User: The target is a BLUF domain protein from Cellulophaga.

Target sequence: MFELTYKSVAASGISNADILAIRETAISVNKTNDITGCLVFYKNQFIQILEGDEEIVQKVFSKIVEDSRHLNVQVLYEGEKDQRFFPDWNMAFTDISVSLGEDAEVKSYANNLLLLSEFIEKPTTTLKMFWRGINKLIINPTSL

Starting minibinder: SEKERLIRRLRRKMKILLYYINKFKRRKARTKNPYRKAIFDFFARLYSNEYEKSKERLEKLLQ

Computed backbone of the complex, before any changes:
């Protein structure tokens, strides 16, 4: 089993329709290719973890890199693992701003992720980078 | 013994996990918002997966 975590910045002027199209494409592609994972969108950034066959995951990732809706695509970590963490989802998707709306709800989401991470025995570095990326994005969003 | 201590830790962990599983299942059932329903389902399933892993470990220790 192979896994890959990346982050990216949404292209300037990306619409809610574009974000939904990214979601629908990812679910369809992942289902066909037996890929599982989780994609989070918040404050114009994507963070995703993909799980599946290495050759297929790398091919799907290359299409993400070529996608004009993704800018500054950066792999945070990748590697092999024994089993899927997200076996129930070809893609779990969360647009945090649309789904939760309120700052208290967003912080609750982050707190639930942190609490869950305390129960995971021997998490991979790729999964830790996924959780850390989301936590950083929620707790310390882009400011200036 | 160390085995008995591990068994007690797994039972405690499973009790806490079950609390969160039921919490998110209830929240999923109560909301009409499909995005919130998906988030609560997501957490309920992730906690369930960790529960099943702990249950498997406990069963092996009790053999």
């Amino acid at each position: 089993m192979f896994e890959l975590t990346y982050k990216s910045v949404a292209a300037s002027g990306i619409s809610n329709a574009d974000i939904l199209a990214i979601r629908e494409t990812a679910i369809s592609v992942n289902k066909t290719n037996d890929i599982t994972g989780c994609l989070v969108f918040y404050k114009n950034q994507f963070i995703q973890i993909l799980e599946g066959d290495e050759e297929i995951v790398q091919k799907v990732f290359s299409k993400i890199v070529e996608d004009s809706r993704h800018l500054n695509v950066q792999v945070l970590y990748e590697g092999e693992k024994d089993q899927r963490f997200f076996p129930d989802w070809n893609m779990a998707f969360t647009d945090i701003s649309v789904s939760l709306g309120e700052d208290a709800e967003v912080k609750s989401y982050a707190n639930n992720l942190l609490l869950l991470s305390e129960f995971i025995e021997k998490p991979t570095t790729t999964l830790k980078m996924f959780w850390r990326g989301i936590n950083k994005l929620i707790i310390n969003p882009t400011s200036l | 013994s160390e085995k008995e201590r591990l068994i007690r830790r797994l039972r405690r962990k499973m009790k806490i996990l079950l609390y969160y599983i039921n919490k998110f299942k209830r929240r999923k059932a109560r909301t009409k918002n499909p995005y919130r329903k998906a988030i609560f389902d997501f957490f309920a399933r992730l906690y369930s997966n960790e529960y099943e892993k702990s249950k498997e470990r406990l069963e092996k220790l009790l053999q």

Advisor: Every structure and outcome here is a prediction, and none rests on a binding measurement.

User: What does Y47W do? The binder's Y47, on helix 2, lies against target L116 and F119.

Advisor: Computed binding goes down, so the starting design remains the incumbent, the best so far. The variant cannot be placed reliably, leaving no contacts to explain the drop.

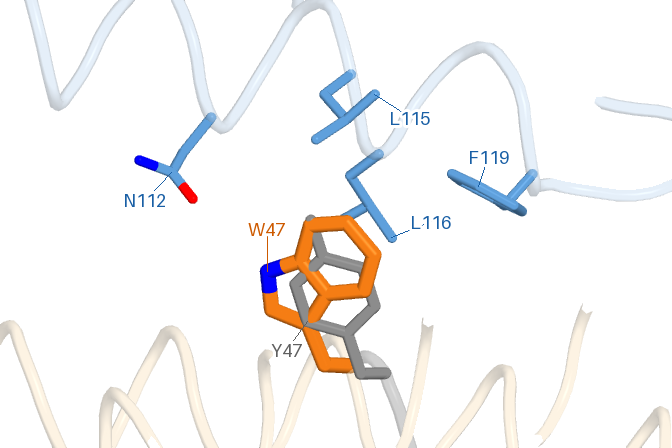
Y47W is shown with the old side chain gray, the new one orange, and target N112, L115, L116 and F119 blue. Each close-up shows one of several predicted models, with close polar atoms joined by dashes; the text goes by what most predictions agree on, which may be fewer bonds.

User: And I16Q/F43R/R57K? I16, on helix 1, touches target F119. On helix 2, F43 sits against target Y109, N112 and L113, and R57 pairs with target E121.

Advisor: Computed binding goes down sharply, and the binder's position is uncertain. Putting a charge into F43's largely nonpolar site is a plausible cause, though the changes cannot be separated.

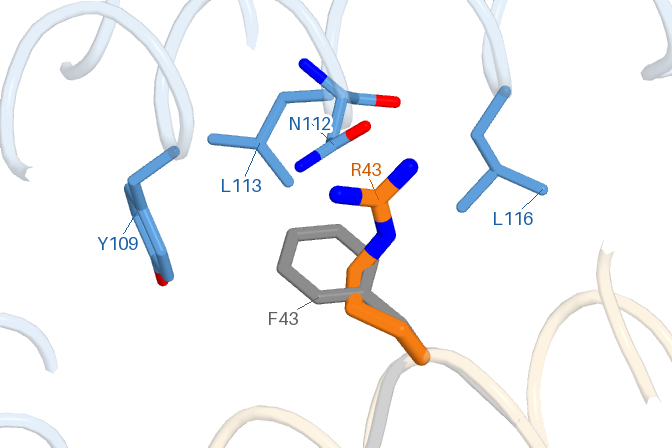
F43R is overlaid on the earlier design's pose beside target Y109, N112, L113 and L116.

User: What about R36Q/F43S/Y47H? R36 forms a salt bridge with target E105, F43 meets target Y109, N112 and L113, and Y47 meets target L116 and F119.

Advisor: Computed binding goes down. No dependable complex emerges, perhaps because two large rings shrink while a charge pair is removed.

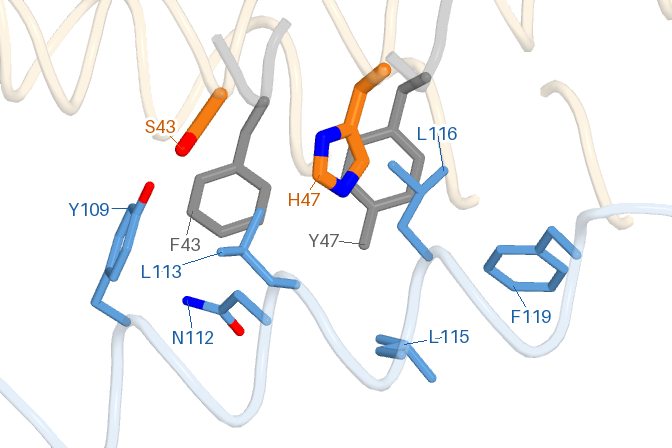
Y47H and F43S appear with target Y109, N112, L113, L116 and F119.

User: How does Y20W/I39V/N49R fare? Y20 rests on target L115, I39 contacts target L100 and Y109, and N49 only grazes target F85, P87 and D88.

Advisor: Computed binding goes up, making this design the incumbent. W20 covers target N112 and L115, V39 retains target Y109, and R49 hydrogen-bonds to the backbone of target F85. Binder R45 also pairs with target D88, and binder Y47 gains packing and a hydrogen bond with target N112. The broader ring and arginine's longer reach may both help, but neither is tested alone.

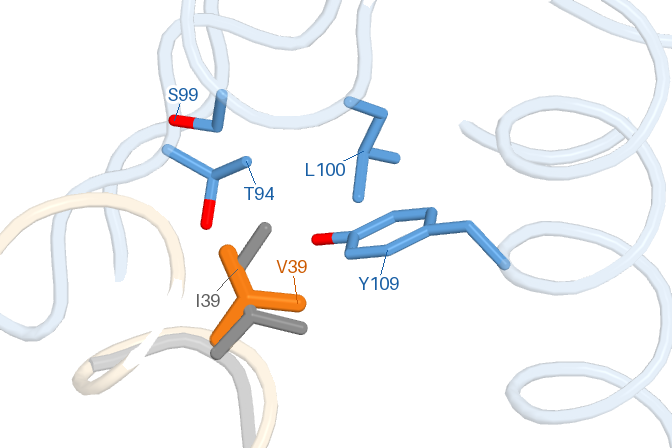
I39V is shown near target T94, S99, L100 and Y109.

User: What happens with K13N/R45M/L46F? K13 touches target F119 and bonds to its backbone, R45 pairs with target D88 and lies on W89, and L46 meets target F85, W89 and L116.

Advisor: This design sends computed binding down. N13 and M45 keep their packing but lose the hydrogen bond and salt bridge. F46 contacts target F86, W89, L116 and I120, while binder E50 leaves I120. The lost polar contacts or the added bulk could be responsible.

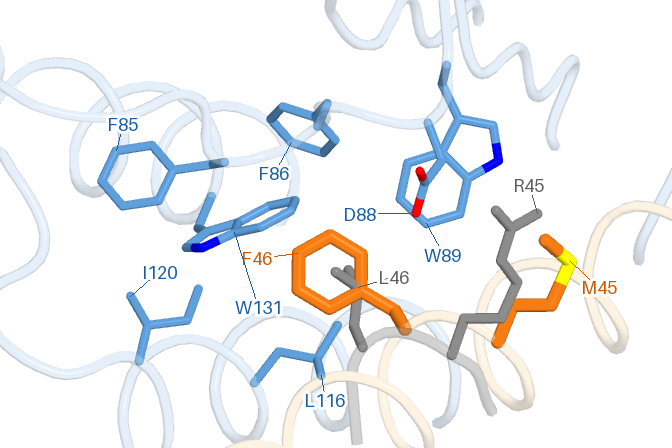
L46F and R45M appear among target F85, F86, D88, W89, L116 and I120.

User: And E50M? The binder's E50 leans on target I120.

Advisor: Computed binding goes down, although M50 reaches target F85, L116, F119 and I120. That wider packing does not explain the result.

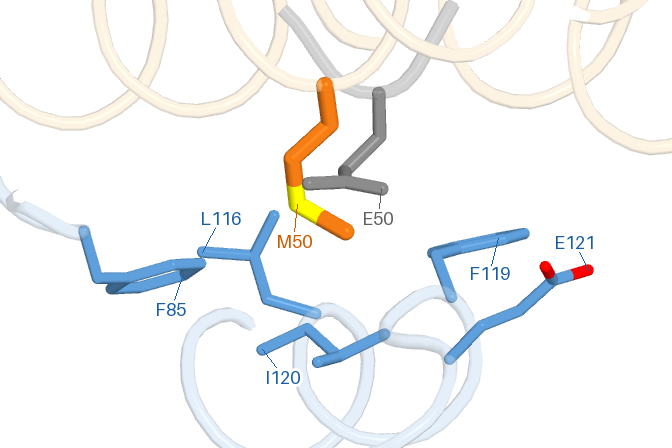
E50M is shown with target F85, L116, F119, I120 and E121.

User: What does A38Q do? A38, on helix 2, has no consistent contact with the target.

Advisor: With this change computed binding goes up, and Q38 joins the incumbent. It touches target M91, while binder Y35 gains packing on target R23 and M91 and a hydrogen bond to the backbone of target A92. The longer side chain may help seat this end of the helix.

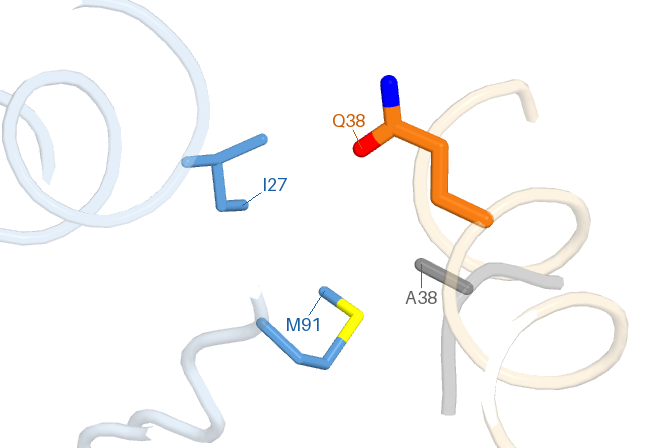
A38Q appears beside target I27 and M91.

User: How about F42V/Y47Q/E50Y? F42 sits among target F86, W89, M91, F93 and L113. Y47 bonds to the backbone of target N112 and touches L116, and E50 contacts target L116 and I120.

Advisor: Computed binding goes down a long way, with no trustworthy placement. Removing two central rings together may cost too much packing, though the new Y50 could also contribute.

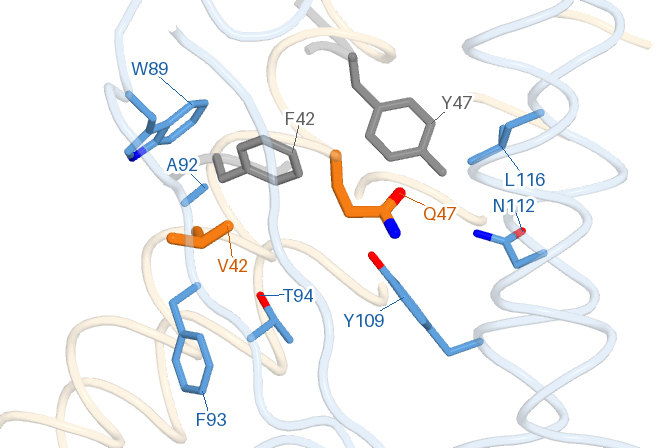
F42V and Y47Q are shown with target W89, F93, Y109, N112 and L116.

User: And S54R? S54, further along helix 2, makes no lasting target contact.

Advisor: Computed binding goes up, so R54 is carried forward. It lies on target F119, hydrogen-bonds to that residue's backbone and forms a salt bridge with target E121. Binder K13 loses its own bond to F119, while binder Y47 gains one to the backbone of target L116. Arginine probably supplies the length and charge to engage a loop that serine cannot reach.

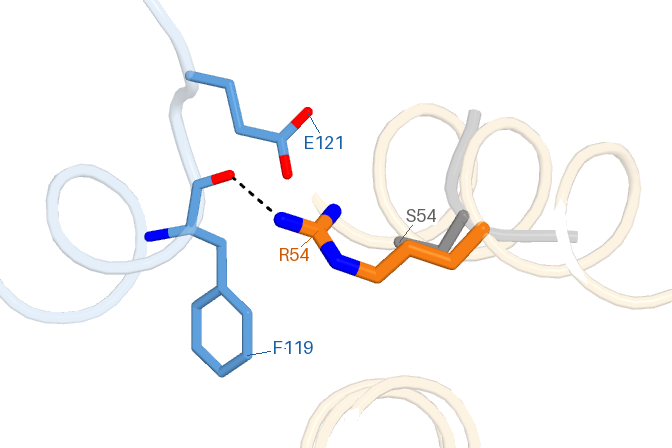
S54R appears next to target F119 and E121.

User: What does Y47W do in this incumbent? Y47 now bonds to the backbones of target N112 and L116 and rests against L115 and L116.

Advisor: Here computed binding goes down steeply. W47 touches target N112, L115, L116 and F119 and hydrogen-bonds to N112, but the backbone bonds disappear. Binder Y35 and V39 also lose target M91, and binder F42 loses target L113. In this setting, the larger ring may disturb how the helix sits.

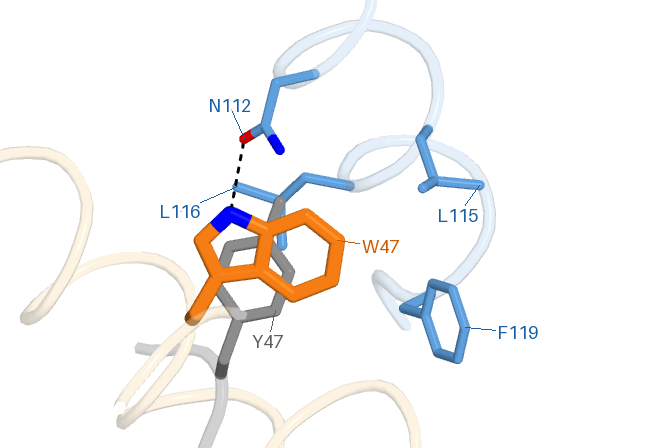
Y47W is shown against target N112, L115, L116 and F119.

User: What about F24I/Y35F/F43L? F24 touches target N112. Y35 meets target R23 and M91 and bonds to the A92 backbone, and F43 contacts target F93, Y109, N112 and L113.

Advisor: Computed binding goes far down. I24 loses regular contact, F35 touches target R23, M91 and T94 but lacks the bonding hydroxyl, and L43 keeps only target L113. Binder V39 also leaves target M91 and F93. New polar contacts from binder R27 and R36 apparently cannot offset the combined losses.

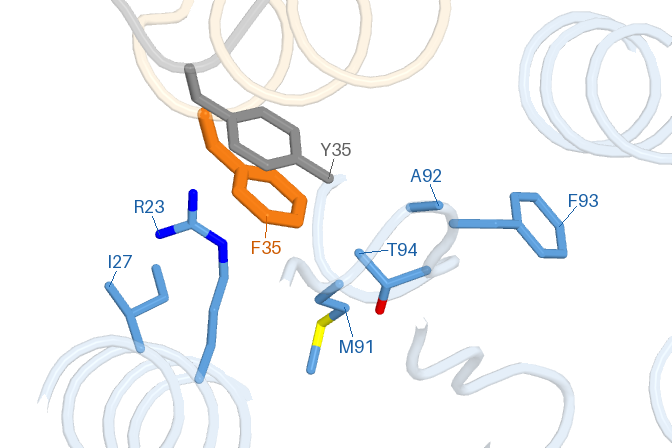
Y35F appears with target R23, M91, A92 and T94.

User: And F43L/Y47W/R54K? F43 and Y47 have the contacts just described, and R54 engages target F119 and E121.

Advisor: Computed binding again goes down heavily, and the binder shifts. L43 touches only target Y109, W47 trades its backbone bonds for a different bond to target N112, and K54 keeps the bond to target F119 without the salt bridge. Binder Y35 moves to target V98 and S99. Loosening several anchors together probably lets the helix slide.

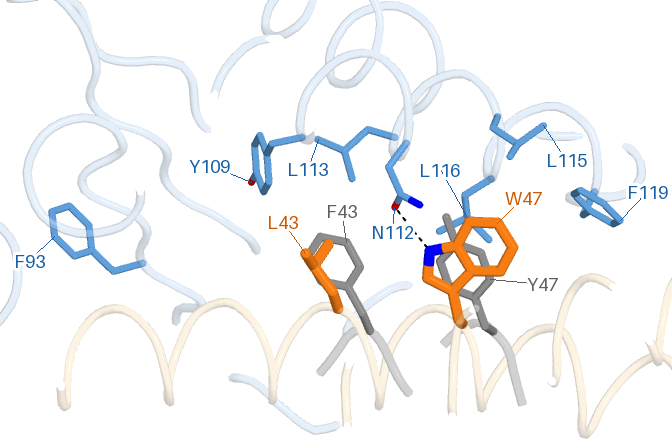
Y47W and F43L are shown among target F93, Y109, N112, L113, L116 and F119.

User: How does L17F fare? L17, on helix 1, rests on target F119.

Advisor: Computed binding goes down. F17 still touches only target F119, while binder Y47 loses its backbone bonds and its packing on target L115, gaining a different bond to target N112. The extra bulk may nudge the tyrosine out of position.

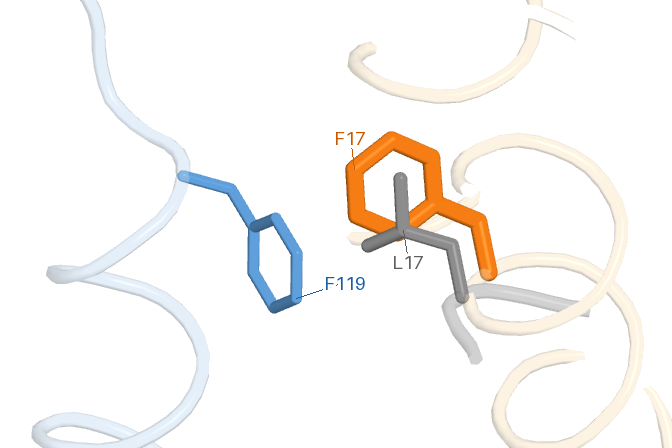
L17F appears beside target F119.

User: What happens with D41H/Y47W/E50Q? D41 has no regular target partner, Y47 bonds to the backbones of target N112 and L116, and E50 touches target I120.

Advisor: Computed binding holds about level, and the incumbent stays. H41 reaches target W89, Q50 keeps target I120, W47 makes the same contacts as before, and binder R45 pairs with target D88. Since Y47W alone is so costly, one or both companion changes seem to compensate.

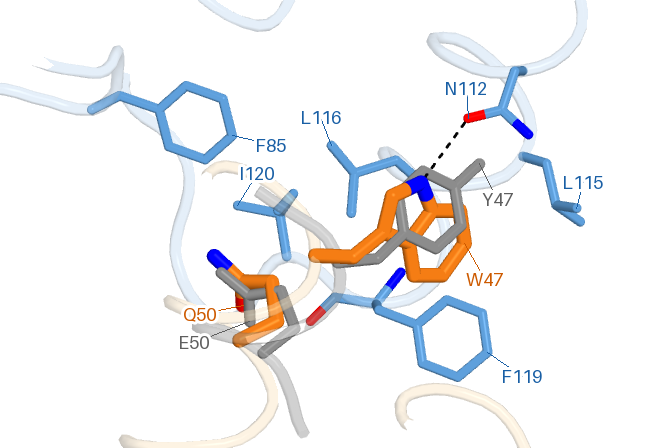
Y47W and E50Q are shown with target N112, L115, L116, F119 and I120.

User: And F42L/L46F/R57H? F42 contacts target F86, W89, M91, F93 and L113, L46 meets target F86, W89 and L116, and R57 pairs with target E121.

Advisor: Computed binding goes down by a wide margin. L42 retains only target W89, F46 adds target I120, and H57 loses contact. Binder F43 also moves off target Y109. Rearranged central packing and the missing salt bridge are both possible causes.

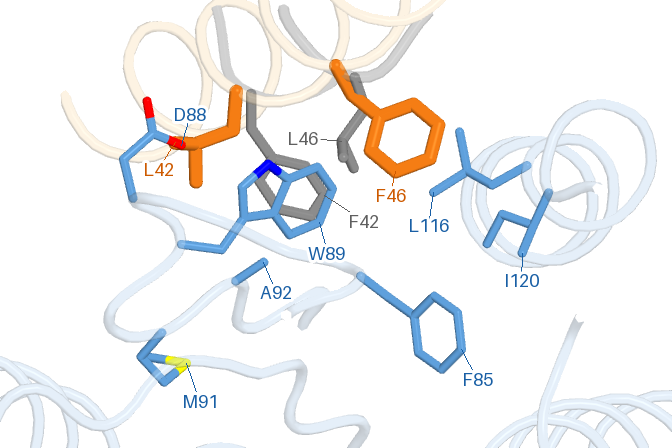
F42L and L46F appear near target F85, W89, M91, L116 and I120.

User: What does F42T do alone, replacing that ring among target F86, W89, M91, F93 and L113?

Advisor: Computed binding is essentially unchanged, and the incumbent keeps F42. T42 touches target P87 and M91 and hydrogen-bonds to target W89, which binder Y35 and Q38 now contact too. These gains may make up for the ring.

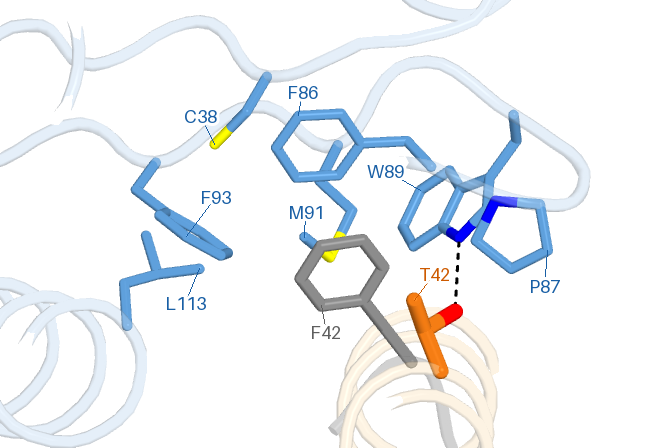
F42T is shown with target F86, P87, W89, M91, F93 and L113.

User: How about F40K? The binder's F40 only brushes target Y109.

Advisor: That takes computed binding down. K40 hydrogen-bonds to target Y109, but binder Y47 loses its packing on target L115 and its bond to the L116 backbone. Those indirect losses may outweigh the new bond.

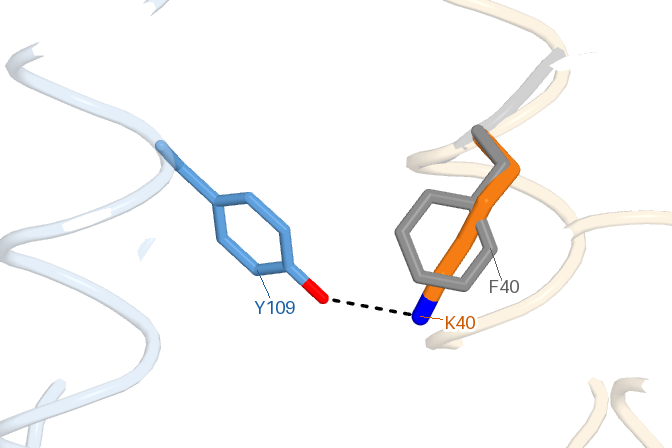
F40K appears next to target Y109.

User: Which design is best overall?

Advisor: The incumbent carrying Y20W/A38Q/I39V/N49R/S54R, which has a confidently predicted interface and computed binding far above the start.

Its sequence is: SEKERLIRRLRRKMKILLYWINKFKRRKARTKNPYRKQVFDFFARLYSREYEKRKERLEKLLQ

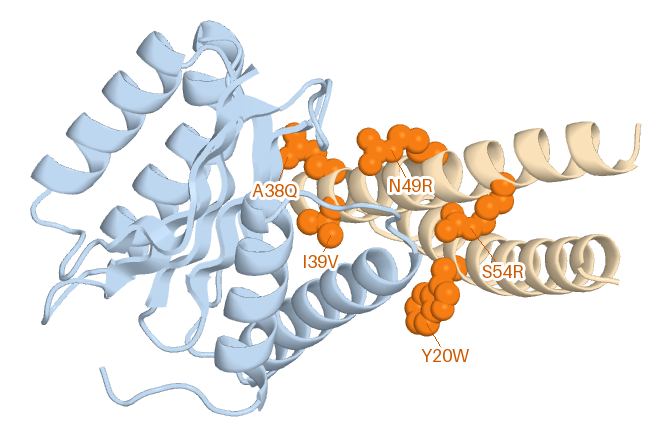
The final complex shows the target in pale blue and the binder in pale orange, with side chains that differ from the start as orange spheres.

User: What does this target want from a binder?

Advisor: The predictions favor a nonpolar face on helix 2, with V39, F42, F43 and L46 covering the target surface around W89, M91, F93, Y109, L113 and L116. Every design replacing F43 or L46 fares worse, though always alongside other changes, whereas position 42 tolerates threonine. Binder Y35 and Y47 combine packing with hydrogen bonds to the target backbone. On helix 1, I16 and L17 offer aliphatic side chains to target F119, while W20 and F24 lay rings against target L115 and N112.

Around this core, the predictions favor long polar side chains: glutamine at 38, arginine at 54 alongside R57 near target E121, and possibly arginine at 49 for the backbone of target F85. They disfavor phenylalanine at 17, lysine at 40, methionine at 50, tryptophan at 47 without compensating changes, and replacing several interface rings at once.